The starting design was a 92-residue minibinder, modelled against a target sequence from 2-deoxy-D-gluconate 3-dehydrogenase.

Target: MSLRGKGKIINLGSILALASNAVTAAYSASKGGVLQLTRSLACAWAADGITVNVIQPGWIDTALSRQARVDIPGHAERVVATTPLGRWGEPEDLIGATLFLASTASDFVTGASLVVDGGVTAHI

Starting design: SLRERADEAVERQFEAARRARAEGEGEFTSTFRISYLDEDGRPNVVILNPIFDFEADSYSDASLRAFLTLAVALAVRIYENVGRNPTLEASP

Co-folded model of the target and the binder:
Amino acid sequence: MSLRGKGKIINLGSILALASNAVTAAYSASKGGVLQLTRSLACAWAADGITVNVIQPGWIDTALSRQARVDIPGHAERVVATTPLGRWGEPEDLIGATLFLASTASDFVTGASLVVDGGVTAHI
Amino acid sequence: SLRERADEAVERQFEAARRARAEGEGEFTSTFRISYLDEDGRPNVVILNPIFDFEADSYSDASLRAFLTLAVALAVRIYENVGRNPTLEASP
């Protein structure tokens, strides 16, 4: 066993790195920063056998996010209406992308942004 | 159990993030490290990073906990699906 193993770094971002709205300017700037950090570290660590990628989740239904839906009138309905797949995402919707980026199937994938959002950011 | 350990990890990381924010730290990273041996016995590591920028401070306690809950759920699924002898470690 003479060679180093592989490293897979998976950052967790947000579709607000790629699109924004009038009330999330600082959050969107922060998540844009995660995207550029992902790219920079991918370049810096490729020679060490380390890939660096980011998953960009859309609107994900968690037990804790349900209170935010109650507090923001119409939010739950707007998410459904603006998501081409017609529903909130669930944590389970991110598992495939996560396992892909963790596996040897993604050995040539680095510096990538993988959107899992049911089509929100592909839709105008 | 694995579920109980995952719940404890969420709470530990949430408290660490709240402390960092209260102490005026501008950025906090919660790191979930999964180490294992591949089919050739070589060590591999997968790192799942939710990254927070508290200078932007758009996080309620609820949304912070939600992101960490999601991150732990994903880290557990990596742990369950990688090669031999996996370990899962979380650090602030």

The binder's second strand, Asn44 to Asn49, paired with the target's backbone from Lys6 to Leu12. Its third helix laid Leu70, Leu74 and Ile78 against a largely hydrophobic patch formed by the target's Leu12, Pro91, Leu94, Ile95 and Thr98. Between these elements, a short helix and its flanking loops met the target helix bearing Tyr27, Ser30, Lys31 and Val34.

All structures and outcomes here came from computer predictions, with nothing measured in the lab. Each trial added mutations to the incumbent, the best design up to that point, and was compared with it.

## Trial 1: L74E and R84F

With L74E and R84F, predicted affinity decreased sharply, and no reliable binding pose emerged. The binder's Leu74 had nestled among the target's Leu12, Leu94, Ile95 and Thr98, while Arg84 had no consistent contact. Burying a charged glutamate in that greasy patch was the likelier problem, though the mutations were not separated.

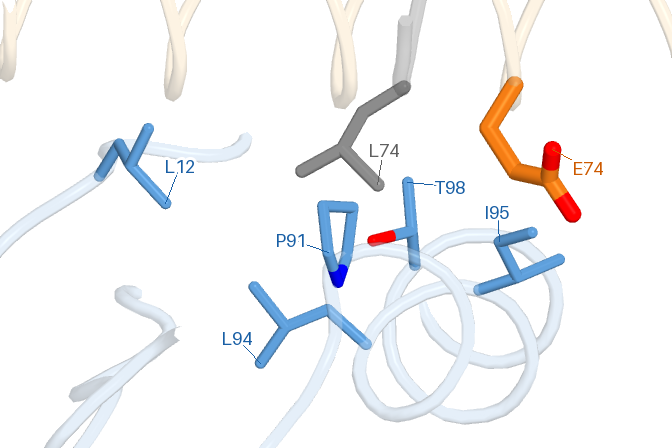
L74E overlaid on the earlier pose near the target's Leu12, Leu94, Ile95 and Thr98, with the old side chain gray, the new one orange and target residues blue. In every panel, a dashed line is a polar contact in that particular model; some don't hold up in repeat predictions, and the text doesn't count them.

## Trial 2: N44D and A56S

N44D with A56S was expected to reduce affinity greatly, and the binder's placement became uncertain. Its Asn44 had hydrogen-bonded to the backbone of the target's Lys6, and Ala56 had rested on the target's Ser30. Aspartate lacks asparagine's side-chain hydrogen-bond donor, which may have mattered, but the added hydroxyl at 56 could also have contributed.

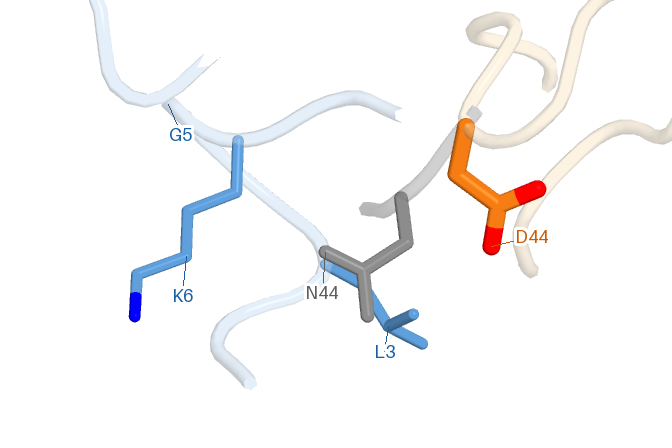
N44D beside the target's Leu3, Gly5 and Lys6.

## Trial 3: F67N and A71L

The modelled interface deteriorated badly with F67N and A71L. In the binder's third helix, Phe67 had grazed the target's Tyr27, whereas asparagine made no lasting contact. Leu71 pressed more fully against the target's Leu12 than alanine had, but the binder's Asn49 lost its backbone bond to that residue. The added bulk may have pried open the strand pairing.

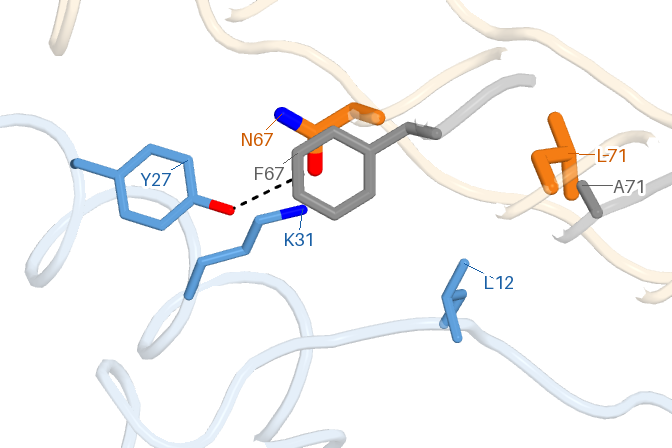
F67N and A71L with the target's Leu12, Tyr27 and Lys31.

## Trial 4: V45A and A66V

The V45A and A66V variant was expected to be a far weaker binder, with no dependable pose. The binder's Val45 had formed backbone bonds with the target's Lys6 and Lys8. Alanine can make these too, but favors strands less. Alternatively, valine may have crowded the target's Leu64, where the binder's Ala66 had fitted.

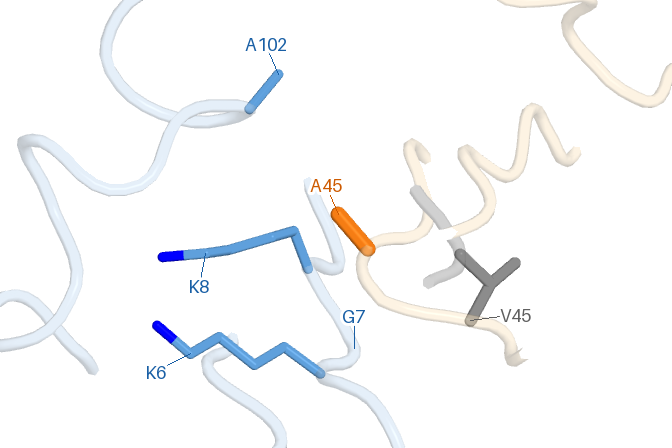
V45A overlaid on the earlier pose, with the target's Lys6, Gly7, Lys8 and Ala102.

## Trial 5: N44D and A56V

Predicted binding was much weaker with N44D and A56V, and the pose was again unresolved. The same contacts with the target's Lys6 and Ser30 were at stake as in trial 2. The shared aspartate was a natural suspect, yet both serine and valine outsize alanine, so a tight fit at binder position 56 remained equally plausible.

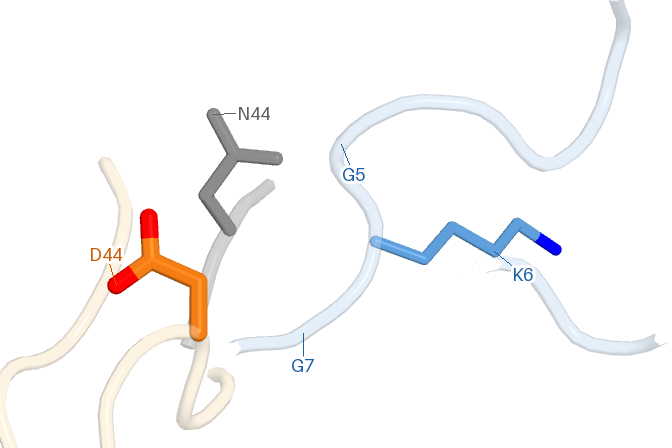
N44D next to the target's Gly5, Lys6 and Gly7.

## Trial 6: Y36F and N49D

Combining Y36F with N49D brought a steep decrease in predicted affinity and left no trustworthy pose. The binder's Tyr36 had only brushed the target's Ala102. Its Asn49, however, had paired with the target's Ile10 and Leu12 backbone and hydrogen-bonded to Asn11. A negative charge probably suited this close polar contact less well than a neutral amide.

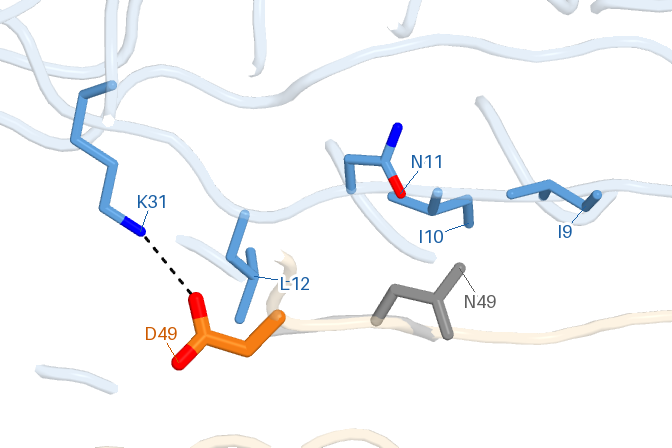
N49D with the target's Ile9 to Leu12 and Lys31.

## Trial 7: R65Y and F67L

R65Y and F67L left predicted affinity essentially unchanged. Tyr65 gave up arginine's contact with the target's Leu64, and Leu67 skimmed the target's Tyr27 as lightly as phenylalanine had. The binder's strand picked up contacts with the target's Met1, Leu3 and Leu12, perhaps offsetting the loss. The starting design remained the incumbent.

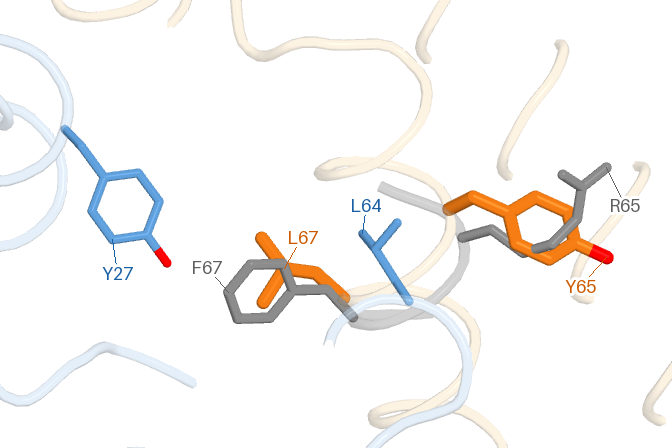
F67L and R65Y with the target's Tyr27 and Leu64.

## Trial 8: F67H and R77E

With F67H and R77E, predicted affinity increased. The binder's His67 both leaned against the target's Tyr27 and hydrogen-bonded to it, replacing a glancing contact. Histidine offers a flat ring with polar nitrogens, a plausible match for tyrosine. Glu77 kept arginine's contact with the target's Ile95, and the binder's Leu48 reached the target's Leu12. Both mutations were carried forward in the new incumbent.

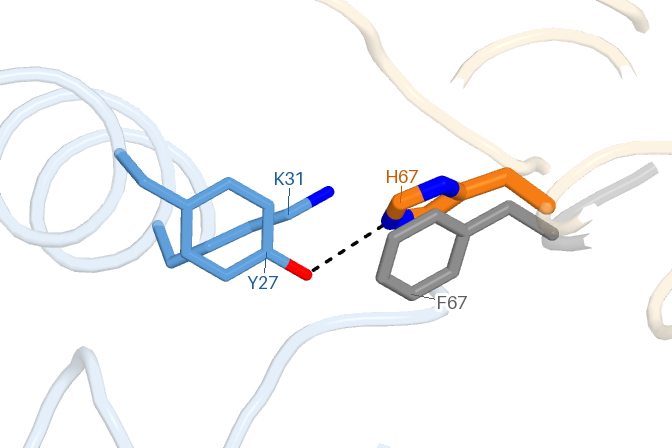
F67H beside the target's Tyr27 and Lys31.

## Trial 9: L48A and E77K

Predicted binding held about steady with L48A and E77K, so neither was kept. The binder's Ala48 lost leucine's side-chain contacts with the target's Ile10 and Leu12 but made backbone bonds to them. Lys77 still touched the target's Ile95 despite the charge reversal. Elsewhere, the binder's Phe52 reached the target's Val34, while Val45 and Ile51 lost contacts.

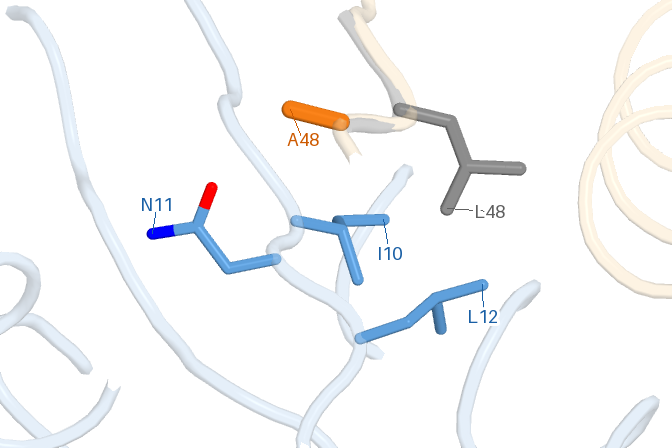
L48A with the target's Ile10, Asn11 and Leu12.

## Trial 10: I51T and A62V

I51T and A62V were expected to reduce affinity substantially. The binder's Ile51 had sat against the target's Asn11 and Val34, with a backbone bond to Lys31; threonine merely grazed Lys31. The binder's Asn49 also lost its hydrogen bond to the target's Asn11. Since position 62 stayed in only faint contact with the target's Leu64, lost hydrophobic packing at 51 seemed the likelier cause.

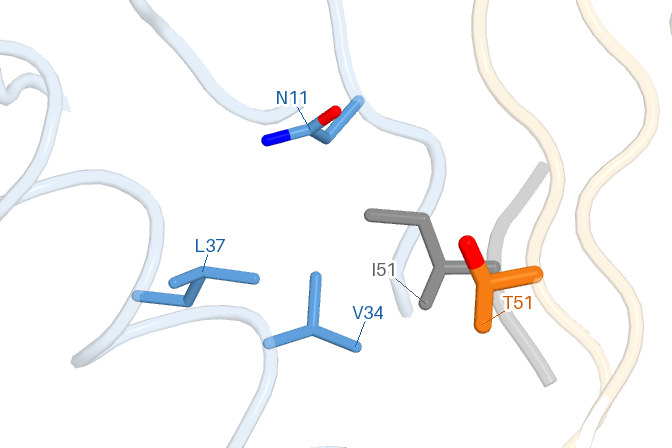
I51T near the target's Asn11, Val34 and Leu37.

## Trial 11: A71M and E77Q

A71M with E77Q made the modelled interface deteriorate severely. Gln77 preserved the contact with the target's Ile95. Met71 pushed against the target's Leu12, while the binder's Leu48, Asn49 and Ile51 each lost a contact, though Tyr59 and His67 made new ones. As in trial 3, a larger side chain at 71 appeared to disturb the neighboring strand.

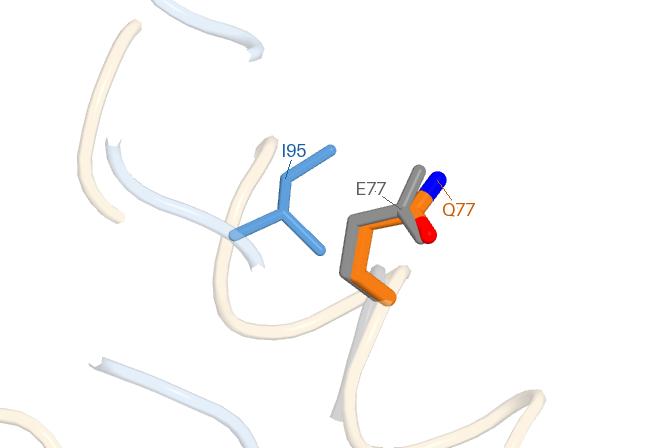
E77Q beside the target's Ile95.

## Trial 12: V46T and I78F

Predicted affinity fell a long way with V46T and I78F. The binder's Phe78 extended isoleucine's reach from the target's Thr98 and Ala102 to Ile95 and Leu99. However, Thr46 lost valine's contact with the target's Lys8, and the binder's Val45 lost its backbone bond to the target's Lys6. Either the bulky ring or the polar threonine may have unsettled the strand.

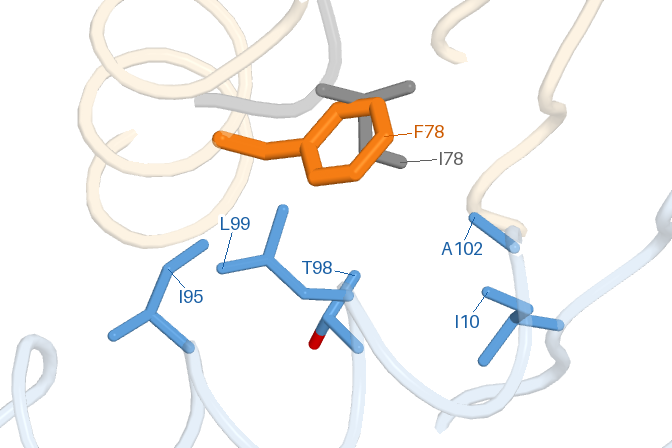
I78F among the target's Ile10, Ile95, Thr98, Leu99 and Ala102.

## Trial 13: D53L and S63M

The variant carrying D53L and S63M was expected to be a weaker binder. Its Leu53 spread from the target's Ser30 to Gly33 and Val34, and Met63 settled against the target's Tyr27 and Leu64. Meanwhile, the binder's Ala56 and Asp57 lost contacts with that target helix, and Ile51 lost its backbone bond. With gains and losses mixed, the contacts offered no clear explanation.

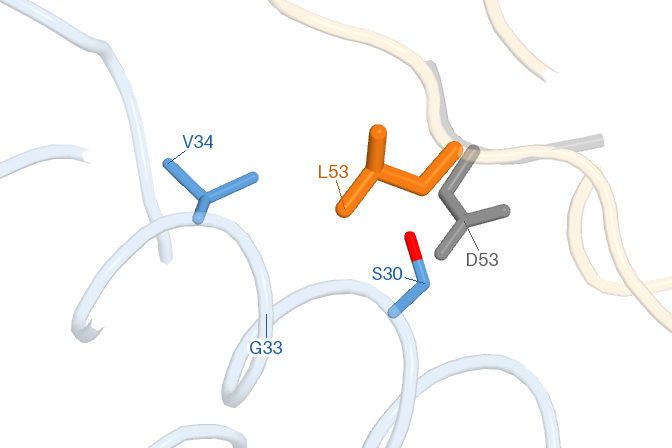
D53L with the target's Ser30, Gly33 and Val34.

## Trial 14: L68I and E77R

L68I and E77R made no appreciable difference to predicted binding and were not adopted. Binder position 68 had no regular target contact before or after, and Arg77 touched the target's Ile95 just as glutamate had. That arginine could return without apparent cost pointed to His67 as the likelier source of the gain in trial 8.

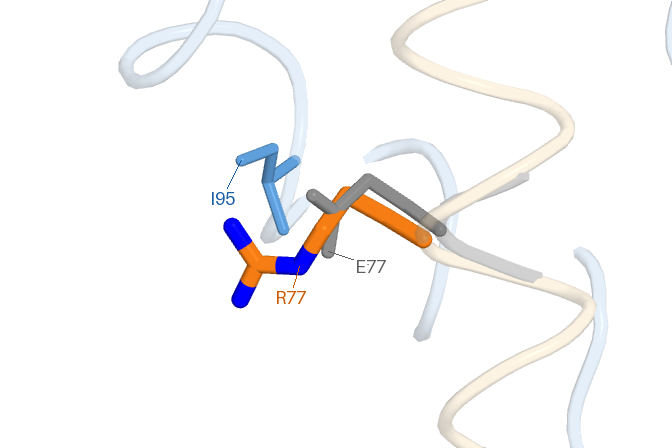
E77R next to the target's Ile95.

## Trial 15: A62L and L74I

Predicted binding was weaker with A62L and L74I. The binder's Leu62 made fuller contact with the target's Leu64, while Ile74 kept the target's Leu12 and Leu94 but traded Ile95 for Thr98. The binder's Tyr59 and Ile78 also lost contacts. Isoleucine branches closer to the backbone and may have fitted less well, although enlarging position 62 had also accompanied a decline in trial 10.

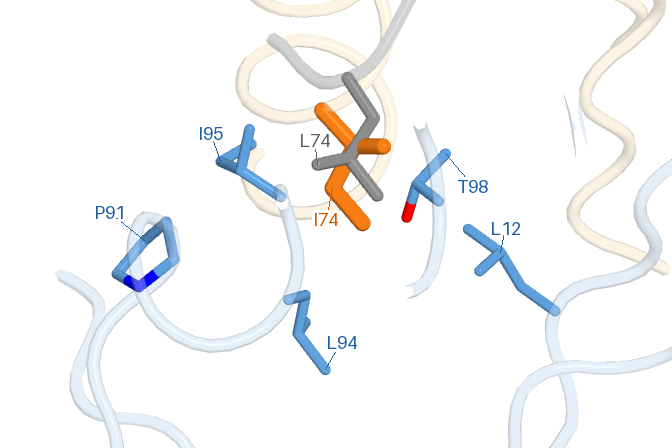
L74I among the target's Leu12, Pro91, Leu94, Ile95 and Thr98.

## Trial 16: L48E and A56S

L48E and A56S were expected to reduce affinity drastically, and no convincing pose was found. The binder's Leu48 had lain against the target's Ile10 and Leu12, and Ala56 against the target's Ala29 and Ser30. Alanine had been tolerated at 48, so buried charge seemed a likelier problem than losing leucine. Still, A56S had also featured in the decline of trial 2.

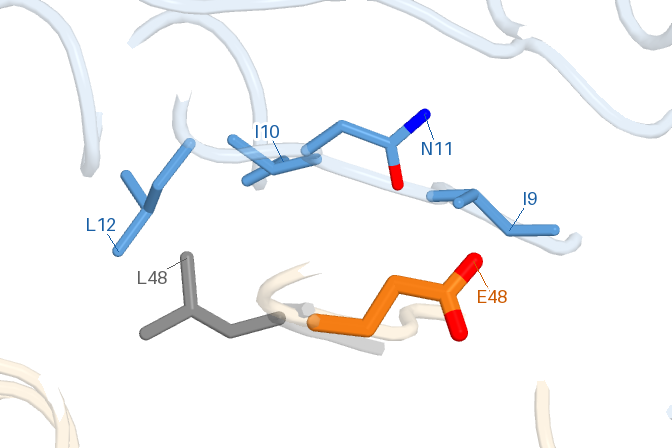
L48E overlaid on the earlier pose, with the target's Ile9 to Leu12.

## Trial 17: D57N and Y59M

The modelled interface improved with D57N and Y59M, and both were carried forward. The binder's Asn57 left the target's Ala26 and Tyr27, while Met59 stayed on Tyr27 without tyrosine's hydrogen bonds to Ser30 and Lys31. The binder's Asn49 and Ile51 lost contacts too, but its Phe52 now lay against the target's Asn11, Val34 and Leu37. The segment seemed to have reseated with better hydrophobic packing, though neither mutation could be credited alone.

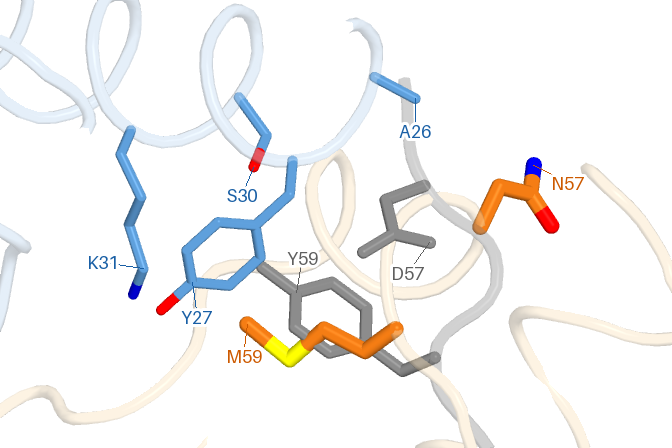
Y59M and D57N with the target's Ala26, Tyr27, Ser30 and Lys31.

## The resulting design

The best design overall carried D57N, Y59M, F67H and R77E. Its interface was confidently modelled, and its predicted binding was far stronger than that of the start.

Final design: SLRERADEAVERQFEAARRARAEGEGEFTSTFRISYLDEDGRPNVVILNPIFDFEANSMSDASLRAHLTLAVALAVEIYENVGRNPTLEASP

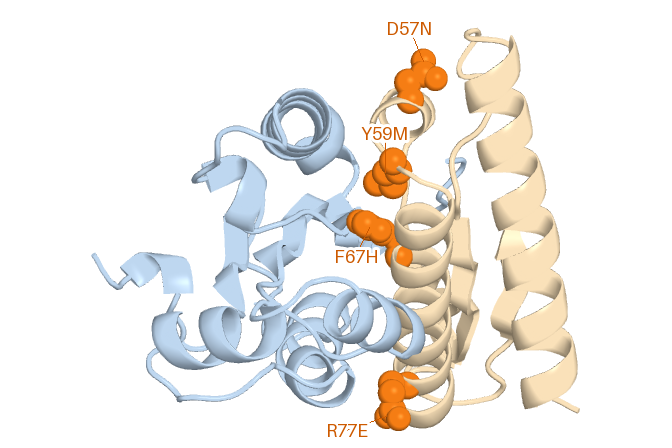
The final complex, with the target pale blue, the binder pale orange and side chains that differ from the start as orange spheres.

## What this target wants

The predictions favored a binder strand paired with the target's Lys8, Ile10 and Leu12, with Val45, Val46 and Ile47 in place and a neutral Asn49 bonding to the target's Asn11. Alongside it, they favored aliphatic Leu70, Leu74 and Ile78 over the target patch from Pro91 to Ala102. Binder position 77 accepted long side chains of either charge.

Along the target helix from Tyr27 to Leu37, the preferred model mixed hydrophobic and polar contacts. The binder's Phe52 and Phe54 covered Val34 and Leu37, its Glu55 formed a salt bridge with Lys31, and its Ser58 hydrogen-bonded to Ser30. The binder's Met59 and His67 both met the target's Tyr27, with the histidine adding a hydrogen bond.

The predictions disfavored variants with acidic residues at binder positions 44, 48, 49 or 74, threonine at 46 or 51, or anything tried in place of the small alanines at 56, 62, 66 and 71. Because mutations came in pairs, each warning remained tentative. Bulkier side chains at 53, 63 and 78 added contacts in variants that nonetheless fared worse, so the models appeared to favor a close fit over sheer contact.